Engineer: What are we working with?

Analyst: The target is TVG0793261 protein from Thermoplasma volcanium, and the binder is a nanobody, numbered sequentially along its chain.

Target sequence: MLRKRYIVVYSETPELLSDALFRKFRCKTKFRKENFIIVLASQFNKDKVINYINSEIIGSRTLVTSGTMRKCKAYINDIIGEDETDFEKRSREIEIRNTNQKR
Starting nanobody: QVQLQESGGGLVQAGGSLRLSCTASGRTSSIRIMGWFRQAPGKDREFVAAILWKVGITDNAGSVKGRFTISRDNAKNTVYLQMNSLKPEDTAVYYCAALLRYSPLRGFPPDYWGQGTQVTVSS

The predicted pose of the binder on its target:
Amino acid sequence: MLRKRYIVVYSETPELLSDALFRKFRCKTKFRKENFIIVLASQFNKDKVINYINSEIIGSRTLVTSGTMRKCKAYINDIIGEDETDFEKRSREIEIRNTNQKR
Amino acid sequence: QVQLQESGGGLVQAGGSLRLSCTASGRTSSIRIMGWFRQAPGKDREFVAAILWKVGITDNAGSVKGRFTISRDNAKNTVYLQMNSLKPEDTAVYYCAALLRYSPLRGFPPDYWGQGTQVTVSS
């Protein structure tokens, strides 16, 4: 059975990294948020992909692997701190500004 | 609004070690990157090390790789710079820095700076 391997990567150049991984390994980028991407690999090429990212792509580093996108997205969201507090504060600030401009 | 306070600087002999500390206060929940820069007399300020605050991933300038280690204590809002095998060339004012956004680690563009702490390495 072929098992999917999702790799969470921090990258200073996520677009360059995504392109390089597709060209070299045919790995597709499945998700991106800020400097974090999730790359799809297989159980057979996962280690080659990880080694390539960590040794050949300056400013990029793998963080975790998982069999599910859900776990990878949860990991990124925890790192970024995109909890309800940050969103609620930003949304409230926008709403307050809009209210103050209306009379 | 974030305030950064460095400590731990001083005079040390070549080959010695020193640990710098930097404590963040104020609105620290938005900090994404913390790090250290240094400025030697007559030189430009240069990047030394950085850490992704939540994840603990680090990067160091090539000149200090293997000798300096950045680390953090989230409970104390404190970042450390462990400096080993010190050389006279490491003599500089060391500045703590913080960024409230994600960015490349090496040479990140800080939003906030500390006042600096002097490190002097004698022959």
């Amino acid at each position: 059975m072929l098992r999917k391997r999702y790799i969470v990567v921090y990258s200073e150049t996520p677009e360059l990294l995504s392109d390089a991984l597709f060209r070299k390994f045919r790995c597709k980028t499945k998700f991106r948020k800020e400097n974090f991407i999730i790359v799809l690999a297989s159980q057979f090429n996962k280690d080659k992909v990880i080694n390539y990212i960590n040794s050949e792509i300056i400013g990029s580093r793998t963080l975790v692997t998982s069999g599910t996108m859900r776990k990878c997205k949860a990991y990124i969201n925890d790192i970024i701190g995109e909890d309800e507090t940050d969103f609620e504060k930003r949304s409230r600030e926008i709403e307050i500004r809009n209210t103050n401009q209306k009379r | 609004q974030v305030q950064l306070q460095e400590s731990g600087g001083g005079l040390v002999q070549a080959g010695g070690s020193l640990r710098l500390s930097c404590t963040a206060s104020g609105r620290t929940s938005s900090i994404r990157i913390m790090g250290w820069f240094r400025q030697a007399p007559g030189k430009d300020r240069e990047f030394v090390a950085a850490i992704l605050w939540k994840v603990g991933i680090t990067d160091n300038a090539g000149s200090v790789k293997g000798r300096f280690t950045i680390s953090r204590d989230n409970a104390k809002n404190t970042v450390y710079l462990q400096m080993n095998s010190l050389k006279p060339e490491d003599t500089a004012v060391y500045y703590c820095a913080a960024l409230l956004r994600y960015s490349p680690l090496r040479g990140f563009p800080p939003d906030y700076w500390g006042q600096g702490t002097q490190v002097t390495v004698s022959s």

Engineer: Which part of the target does the nanobody face?

Analyst: A mixed surface. Strands contribute the target's Tyr10, Phe36, Arg61 and Leu63, a helix contributes Asp78, Ile79 and Ile80, and nearby loops add Glu34 and Asn35. So there are greasy patches beside acidic ones. In the starting model, the binder's Arg32 in CDR1 hydrogen-bonds to the backbone of target Ile80. In CDR2, Leu52 packs on target Tyr10, Lys54 and Val55 on Ile79, and Ile57 on Arg61 and Leu63. In CDR3, Tyr102 rests against target Glu34 and Phe36, and Ser103, Pro104 and Leu105 reach Tyr10 and Glu12.

Engineer: How far can the outcomes be trusted?

Analyst: Each one condenses how a structure prediction model sees the interface. The structures are computed too, and nothing here is a laboratory measurement. The starting design is the first reference, and a candidate replaces it only if it is predicted to do better.

Engineer: The first candidate puts glycine in place of Pro104, in CDR3. What happens?

Analyst: Predicted affinity increases greatly, so this candidate becomes the reference. Pro104 packed on target Glu12, whereas Gly104 only grazes target Asn35. The gain appears elsewhere, as the whole pose shifts. The binder's Arg32 now hydrogen-bonds to the backbone of target Asp78 and packs on Ile80 and Gly81, while Leu52 gives up Tyr10 and Leu105 gives up Glu12. Glycine is smaller and more flexible than proline, which may let the loop settle differently.

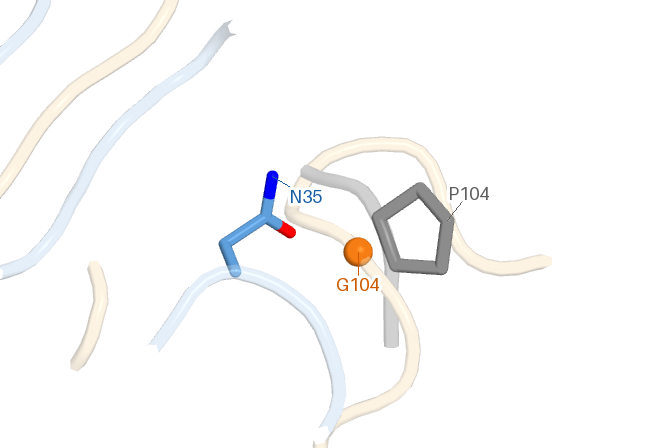
Glycine (orange) in place of the binder's Pro104 (gray), with target Asn35 in blue and the old binder laid onto the new pose. Each close-up shows one of several predicted models, with close polar atoms joined by dashes; the discussion ignores those that don't recur across predictions.

Engineer: Next, three swaps together: lysine in place of Arg32, glycine in place of Leu52 and histidine in place of Arg101. Does the trio help?

Analyst: No, it is predicted to destabilize the complex, and the reference stays. Lys32 forms a salt bridge with target Glu82 but loses Arg32's contacts with Asp78, Ile80 and Gly81. Leu52 had packed on target Phe36 and Ile79, and Gly52 holds nothing steadily. Arg101 had packed on target Ile80 and paired with Glu82, while His101 turns to Arg90. The pose is different, and the three effects can't be separated. Losing a greasy side chain at 52 is one plausible contributor.

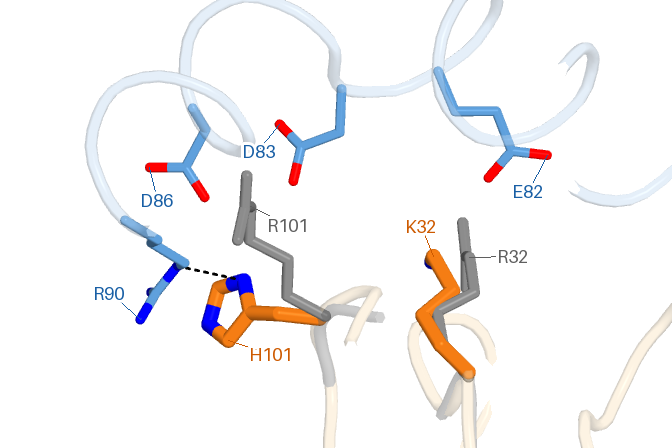
Lysine in place of the binder's Arg32 and histidine in place of Arg101, near target Glu82, Asp83, Asp86 and Arg90, with the old binder laid onto the new pose.

Engineer: Now a single swap in CDR2, leucine in place of Val55. How does it fare?

Analyst: Predicted affinity decreases, so the reference is unchanged. That is surprising locally. Val55 packs on target Ile79, and its backbone hydrogen-bonds to Arg61. Leu55 keeps both and adds packing on Phe36 and Leu63. Away from the swap, the binder's Arg101 loses its salt bridge with target Glu82 and comes close to Lys33, which has the same charge. That may cost something, but the contacts don't settle the matter.

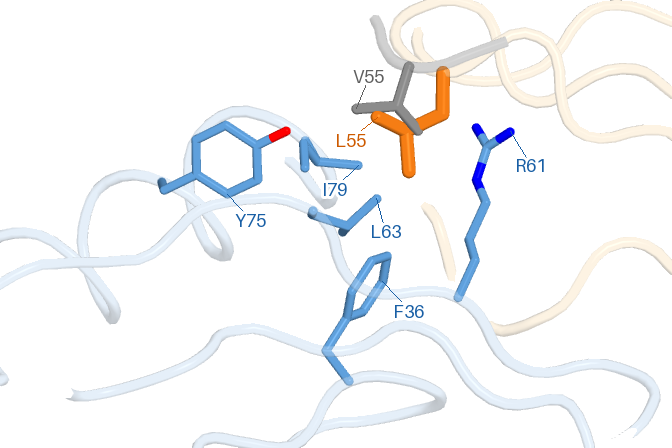
Leucine in place of the binder's Val55, near target Phe36, Arg61, Leu63, Tyr75 and Ile79.

Engineer: And leucine in place of Ile57, also in CDR2?

Analyst: This candidate is predicted to destabilize the complex as well, and the reference holds. Ile57 packs on target Tyr10 and Arg61, and so does Leu57. The recorded difference is again at a distance, where Arg101 loses its salt bridge with target Glu82. Leucine and isoleucine are equally greasy and differ only in shape, so the contacts at 57 offer no clear reason.

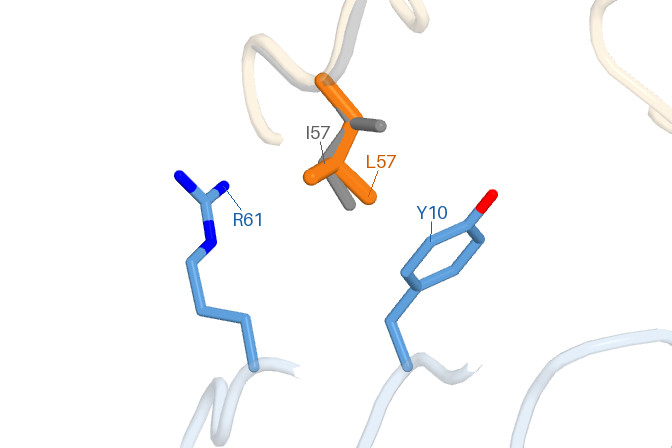
Leucine in place of the binder's Ile57, near target Tyr10 and Arg61, with the old binder laid onto the new pose.

Engineer: Consider glutamine in place of Arg32, on its own this time. What does the model say?

Analyst: Predicted affinity decreases sharply, and the reference stays. Gln32 still packs on target Ile80 and Gly81, but the hydrogen bond from Arg32's side chain to the backbone of Asp78 is gone. The binder's Lys54 picks up a hydrogen bond to that backbone, evidently without making up the loss. Glutamine is polar but uncharged, so it probably suits this acidic stretch of the target less well than arginine.

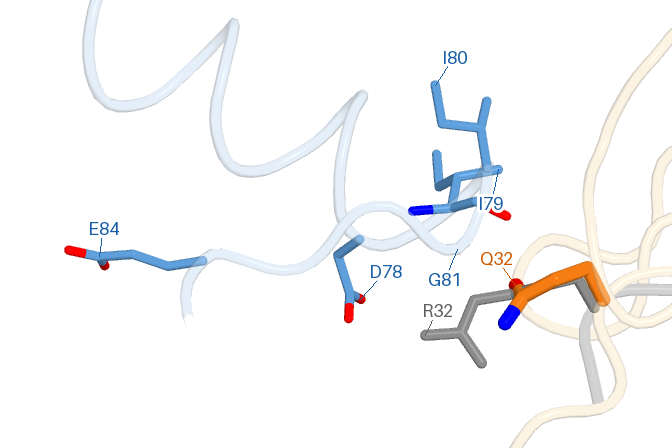
Glutamine in place of the binder's Arg32, near target Asp78, Ile79, Ile80, Gly81 and Glu84.

Engineer: Another set of three: asparagine in place of Lys54, histidine in place of Leu100 and leucine in place of Arg101. Where does that lead?

Analyst: To a strong predicted destabilization, with the reference kept. The model can't place this candidate reliably on the target, so there are no new contacts to interpret. In the reference, Lys54 packs on target Asp78 and forms a salt bridge with it, Leu100 lightly touches Ile80 and Gly81, and Arg101 packs on Ile80 and pairs with Glu82. The set removes two positive charges that face acidic residues, which probably hurts, though no single swap can be blamed.

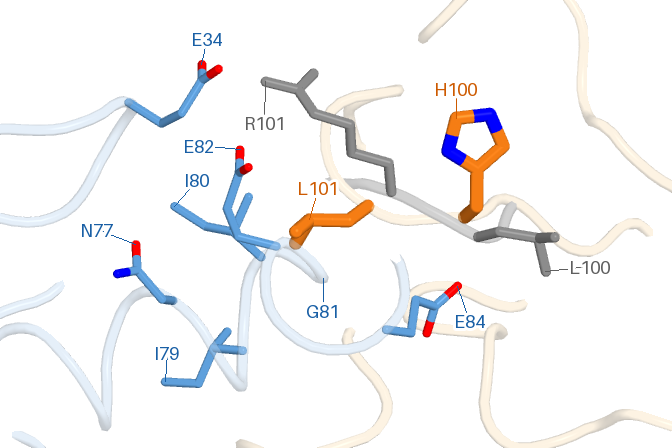
Histidine in place of the binder's Leu100 and leucine in place of Arg101, near target Glu34, Asn77, Ile79, Ile80, Gly81, Glu82 and Glu84, with the candidate laid onto the earlier pose.

Engineer: Three swaps within CDR2 now: leucine in place of Trp53, isoleucine in place of Val55 and leucine in place of Ile57. What is the result?

Analyst: Predicted affinity increases, and all three swaps are carried forward in a new reference. Position 53 has no steady target contact before or after. Ile55 keeps Val55's packing on target Ile79 and its backbone hydrogen bond to Arg61, and adds Phe36 and Leu63. Leu57 keeps Tyr10 but lets go of Arg61. Ile55's broader greasy contact may help, but the swaps came together. Leucine at 57 was also unfavorable alone in the earlier reference, so its effect may depend on its neighbors. The salt bridge between Arg101 and target Glu82 disappears here too, so that loss alone doesn't decide an outcome.

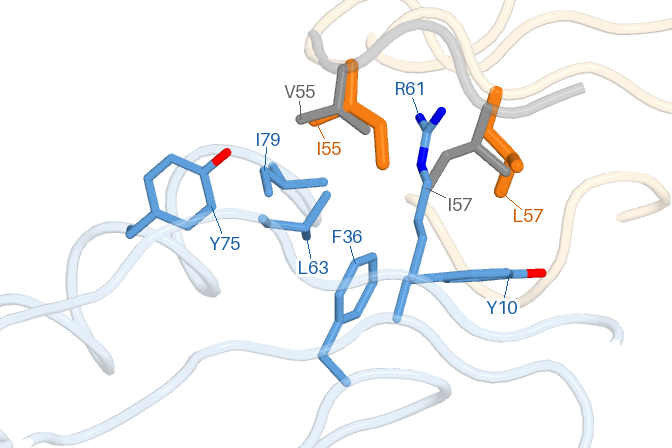
Isoleucine in place of the binder's Val55 and leucine in place of Ile57, near target Tyr10, Phe36, Arg61, Leu63, Tyr75 and Ile79.

Engineer: Position 99 in CDR3 has no steady contact with the target. What does arginine in place of Leu99 do?

Analyst: It is predicted to stabilize the complex, and this candidate becomes the reference. Arg99 makes no steady contact either, so any benefit is indirect. Nearby, the binder's Leu100 now packs on target Glu84, Arg101 packs on Gly81, and Tyr112 hydrogen-bonds to Glu84. Why a swap at 99 should bring these about isn't clear from the contacts.

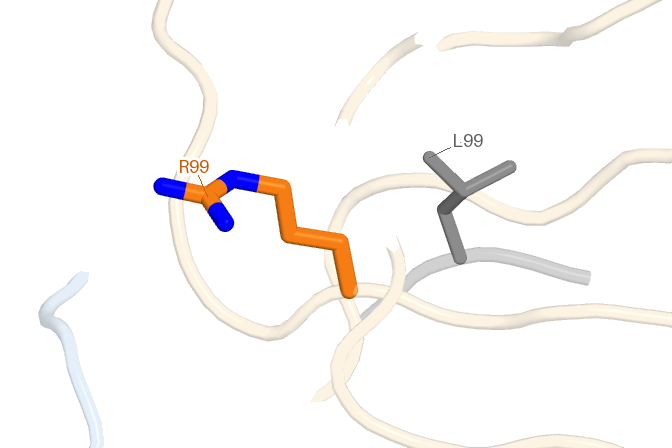
Arginine in place of the binder's Leu99, with no target residue close enough to be drawn.

Engineer: Next to Gly104 sits Ser103. What about glycine there too?

Analyst: Predicted affinity decreases greatly, and the reference remains. Ser103 only brushes target Glu34, while Gly103 gains a backbone hydrogen bond to Tyr10. That looks like an improvement, yet the overall pose is different. Two adjacent glycines may leave this stretch of the loop too flexible, but the contacts alone don't explain the drop.

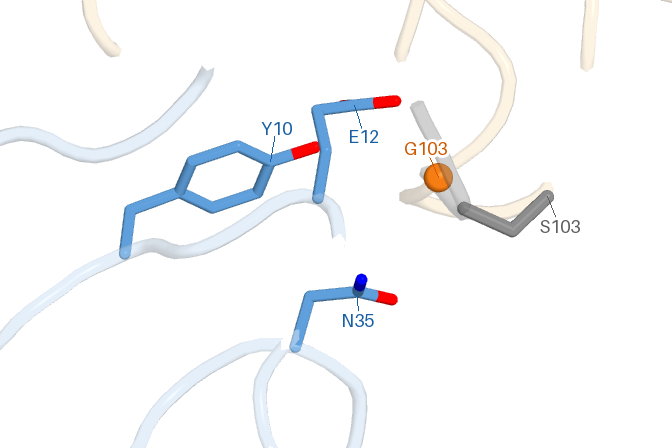
Glycine in place of the binder's Ser103, near target Tyr10, Glu12 and Asn35, with the old binder laid onto the new pose.

Engineer: Back to CDR2, with tryptophan in place of Ile55. Does a larger side chain work?

Analyst: It is predicted to destabilize the complex strongly, so Ile55 stays. Ile55 packs on target Phe36, Leu63 and Ile79, and its backbone bonds to Arg61. Trp55 keeps Ile79 and adds Asp78, but loses the rest. The pose shifts, Arg32 loses its bonds to target Asp78, and the binder's Asp59 ends up near Glu12, which is also negative. Tryptophan is probably too bulky for this spot.

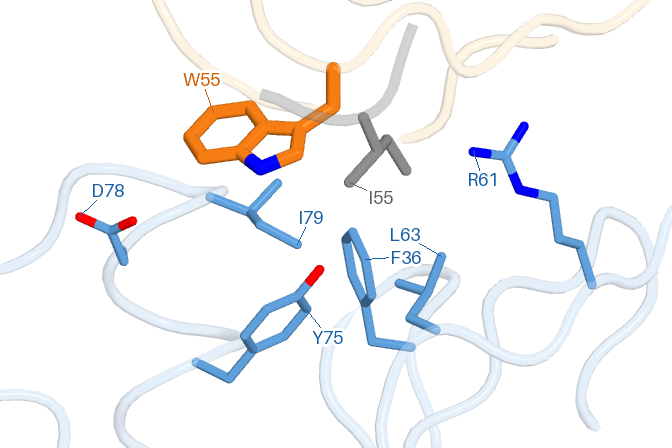
Tryptophan in place of the binder's Ile55, near target Phe36, Arg61, Leu63, Tyr75, Asp78 and Ile79.

Engineer: A spread-out set: aspartate in place of Ser30, arginine in place of Ser103 and phenylalanine in place of Tyr112. How does it compare with the reference?

Analyst: Much worse. Predicted affinity decreases by a large margin, and nothing is carried forward. Position 30 has no steady contact either way, and Arg103 just grazes target Tyr10 and Asn35. Phe112 lacks tyrosine's hydroxyl and loses the hydrogen bond to target Glu84. Arg32's salt bridge with Asp78 and Leu100's packing on Glu84 go as well. The missing hydroxyl is a likely contributor, but not an isolated one.

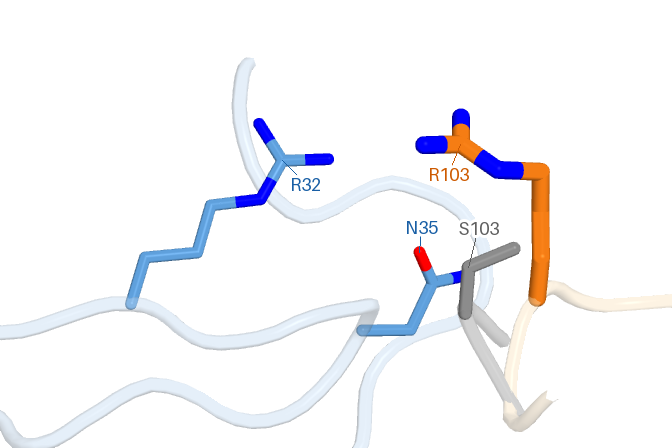
Arginine in place of the binder's Ser103, near target Arg32 and Asn35, with the old binder laid onto the new pose.

Engineer: Then tyrosine in place of Arg27, phenylalanine in place of Ile55 and serine in place of Gly56. Any better?

Analyst: This candidate, too, is predicted to be strongly destabilizing, and the reference stands. Arg27 forms a salt bridge with target Glu84 and packs on Phe87, whereas Tyr27 merely skims Asp86 and Arg90. Phe55 keeps Leu63, Ile79 and the backbone bond to Arg61, but loses Phe36. Position 56 stays in light touch with Arg61. The pose shifts, and Arg32 loses its salt bridge with target Asp78. Removing the positive charge at 27 probably matters, though the swaps can't be told apart.

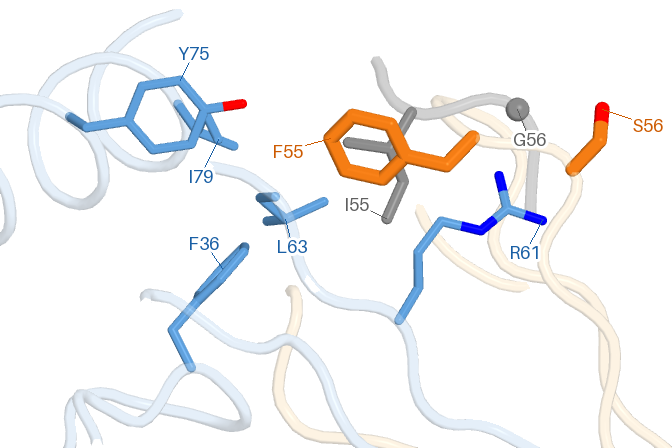
Phenylalanine in place of the binder's Ile55 and serine in place of Gly56, near target Phe36, Arg61, Leu63, Tyr75 and Ile79.

Engineer: What if serine alone goes in place of Leu52?

Analyst: Predicted affinity falls steeply, and the reference keeps Leu52. That leucine packs on target Ile79, while Ser52 has no steady contact. The pose shifts, and Arg32 trades its bonds to target Asp78 for one to the backbone of Ile80. Leu57 gains Arg61 and Tyr102 gains Tyr10, apparently without compensating. Serine is small and polar, so it likely can't replace the greasy contact.

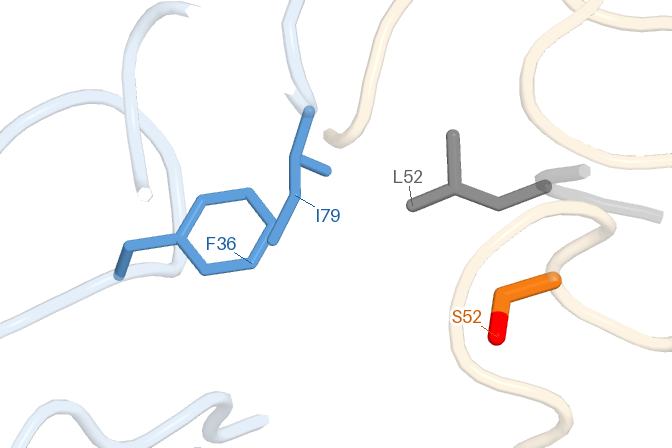
Serine in place of the binder's Leu52, near target Phe36 and Ile79.

Engineer: And arginine in place of Leu57?

Analyst: The model predicts strong destabilization and finds no dependable pose, so the reference is unchanged. Leu57 packs on target Tyr10. Arginine brings a positive charge to a greasy contact, with target Arg61 close by, and that is a plausible reason for the failure.

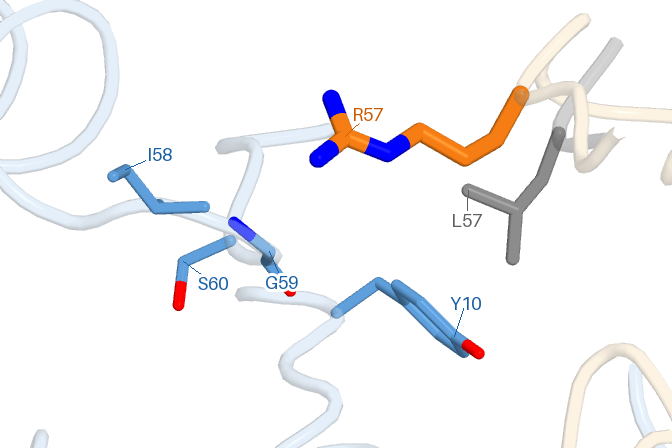
Arginine in place of the binder's Leu57, near target Tyr10, Ile58, Gly59 and Ser60.

Engineer: Three more at once: glutamate in place of Arg27, arginine in place of Leu100 and threonine in place of Tyr102. What follows?

Analyst: Another large predicted decrease in affinity, and the reference is kept. Glu27 loses the salt bridge with target Glu84 and the packing on Phe87. Arg100 gives up Glu84 and only grazes Asp83. Tyr102 had packed on target Glu34, Asn35, Phe36 and Ile80, with hydrogen bonds to Asn35 and Ile80. Thr102 keeps the Ile80 packing and a hydrogen bond to Glu34. The pose also shifts, weakening Arg32's hold. Reversing the charge at 27 and shrinking the side chain at 102 both look costly, but their shares are unknown.

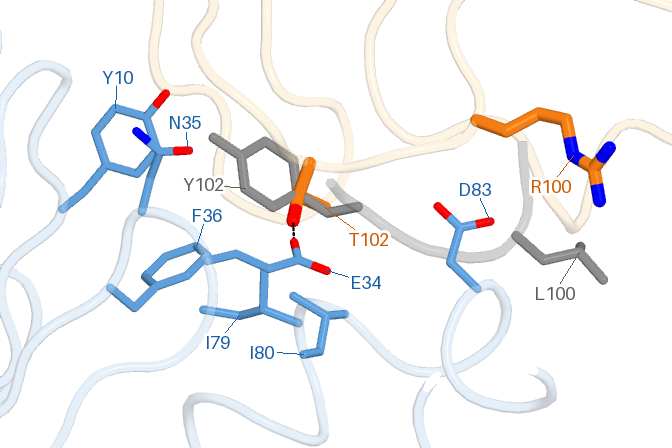
Arginine in place of the binder's Leu100 and threonine in place of Tyr102, near target Tyr10, Glu34, Asn35, Phe36, Ile79, Ile80 and Asp83.

Engineer: Leu52 once more, this time with tyrosine in its place?

Analyst: It is predicted to destabilize the complex strongly, and again no trustworthy pose emerges. Leu52's packing on target Ile79 has no readable replacement. Tyrosine is larger and carries a polar hydroxyl, so it may not fit where leucine does.

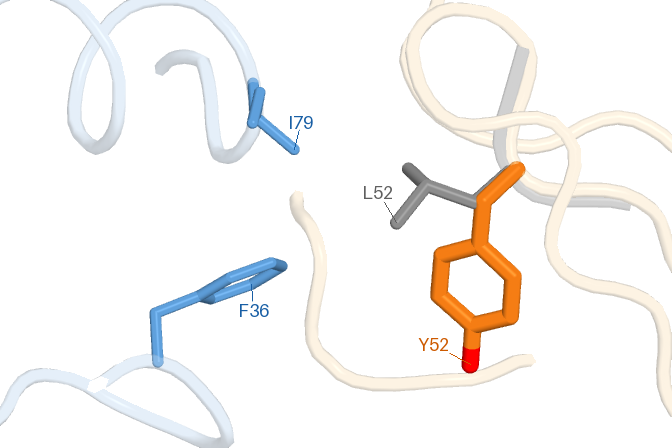
Tyrosine in place of the binder's Leu52, near target Phe36 and Ile79, with the candidate laid onto the earlier pose.

Engineer: So which design finishes as the best?

Analyst: The reference set by arginine at 99. It combines Gly104, Leu53, Ile55, Leu57 and Arg99, and its predicted affinity is far above that of the starting design.

Final design: QVQLQESGGGLVQAGGSLRLSCTASGRTSSIRIMGWFRQAPGKDREFVAAILLKIGLTDNAGSVKGRFTISRDNAKNTVYLQMNSLKPEDTAVYYCAARLRYSGLRGFPPDYWGQGTQVTVSS

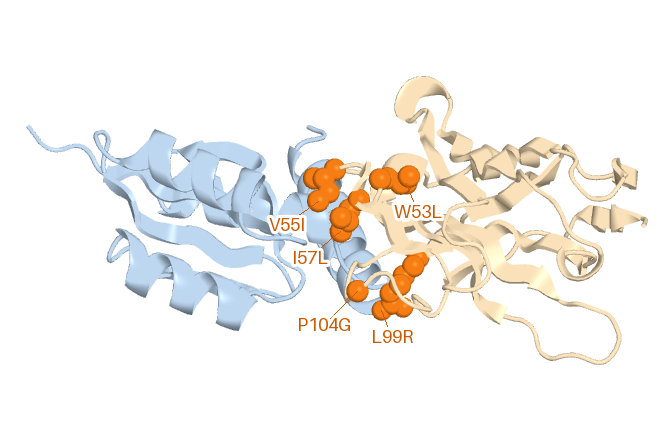
The whole final complex, with the target in pale blue, the binder in pale orange and the side chains that differ from the start as orange spheres.

Engineer: What does this target want from a binder?

Analyst: The predictions favor greasy side chains of the right size in CDR2, with positive charge around them. Leucine at 52 sits on target Ile79, and serine and tyrosine each fare badly there alone. Isoleucine at 55 covers Phe36, Leu63 and Ile79. Tryptophan is strongly disfavored, and leucine did worse than valine in an earlier reference. At 57, leucine against Tyr10 works in the final combination, though not when tried alone earlier, and arginine is best avoided.

Arginine at 32 is the best-supported charged contact. It meets target Asp78, and neutral glutamine is much worse. Arg27 facing Glu84, Lys54 facing Asp78 and Arg101 near Glu34 and Glu82 follow the same logic, but they were replaced only alongside other swaps, so the case for each is weaker. The same caution applies to Tyr102, which spans Glu34 to Ile80, and to Tyr112, which bonds to Glu84.

In CDR3, the predictions favor glycine at 104 but not at 103, and arginine at 99 helps without touching the target. Local contacts don't fully explain those results, so they are better treated as findings about this design than as general rules.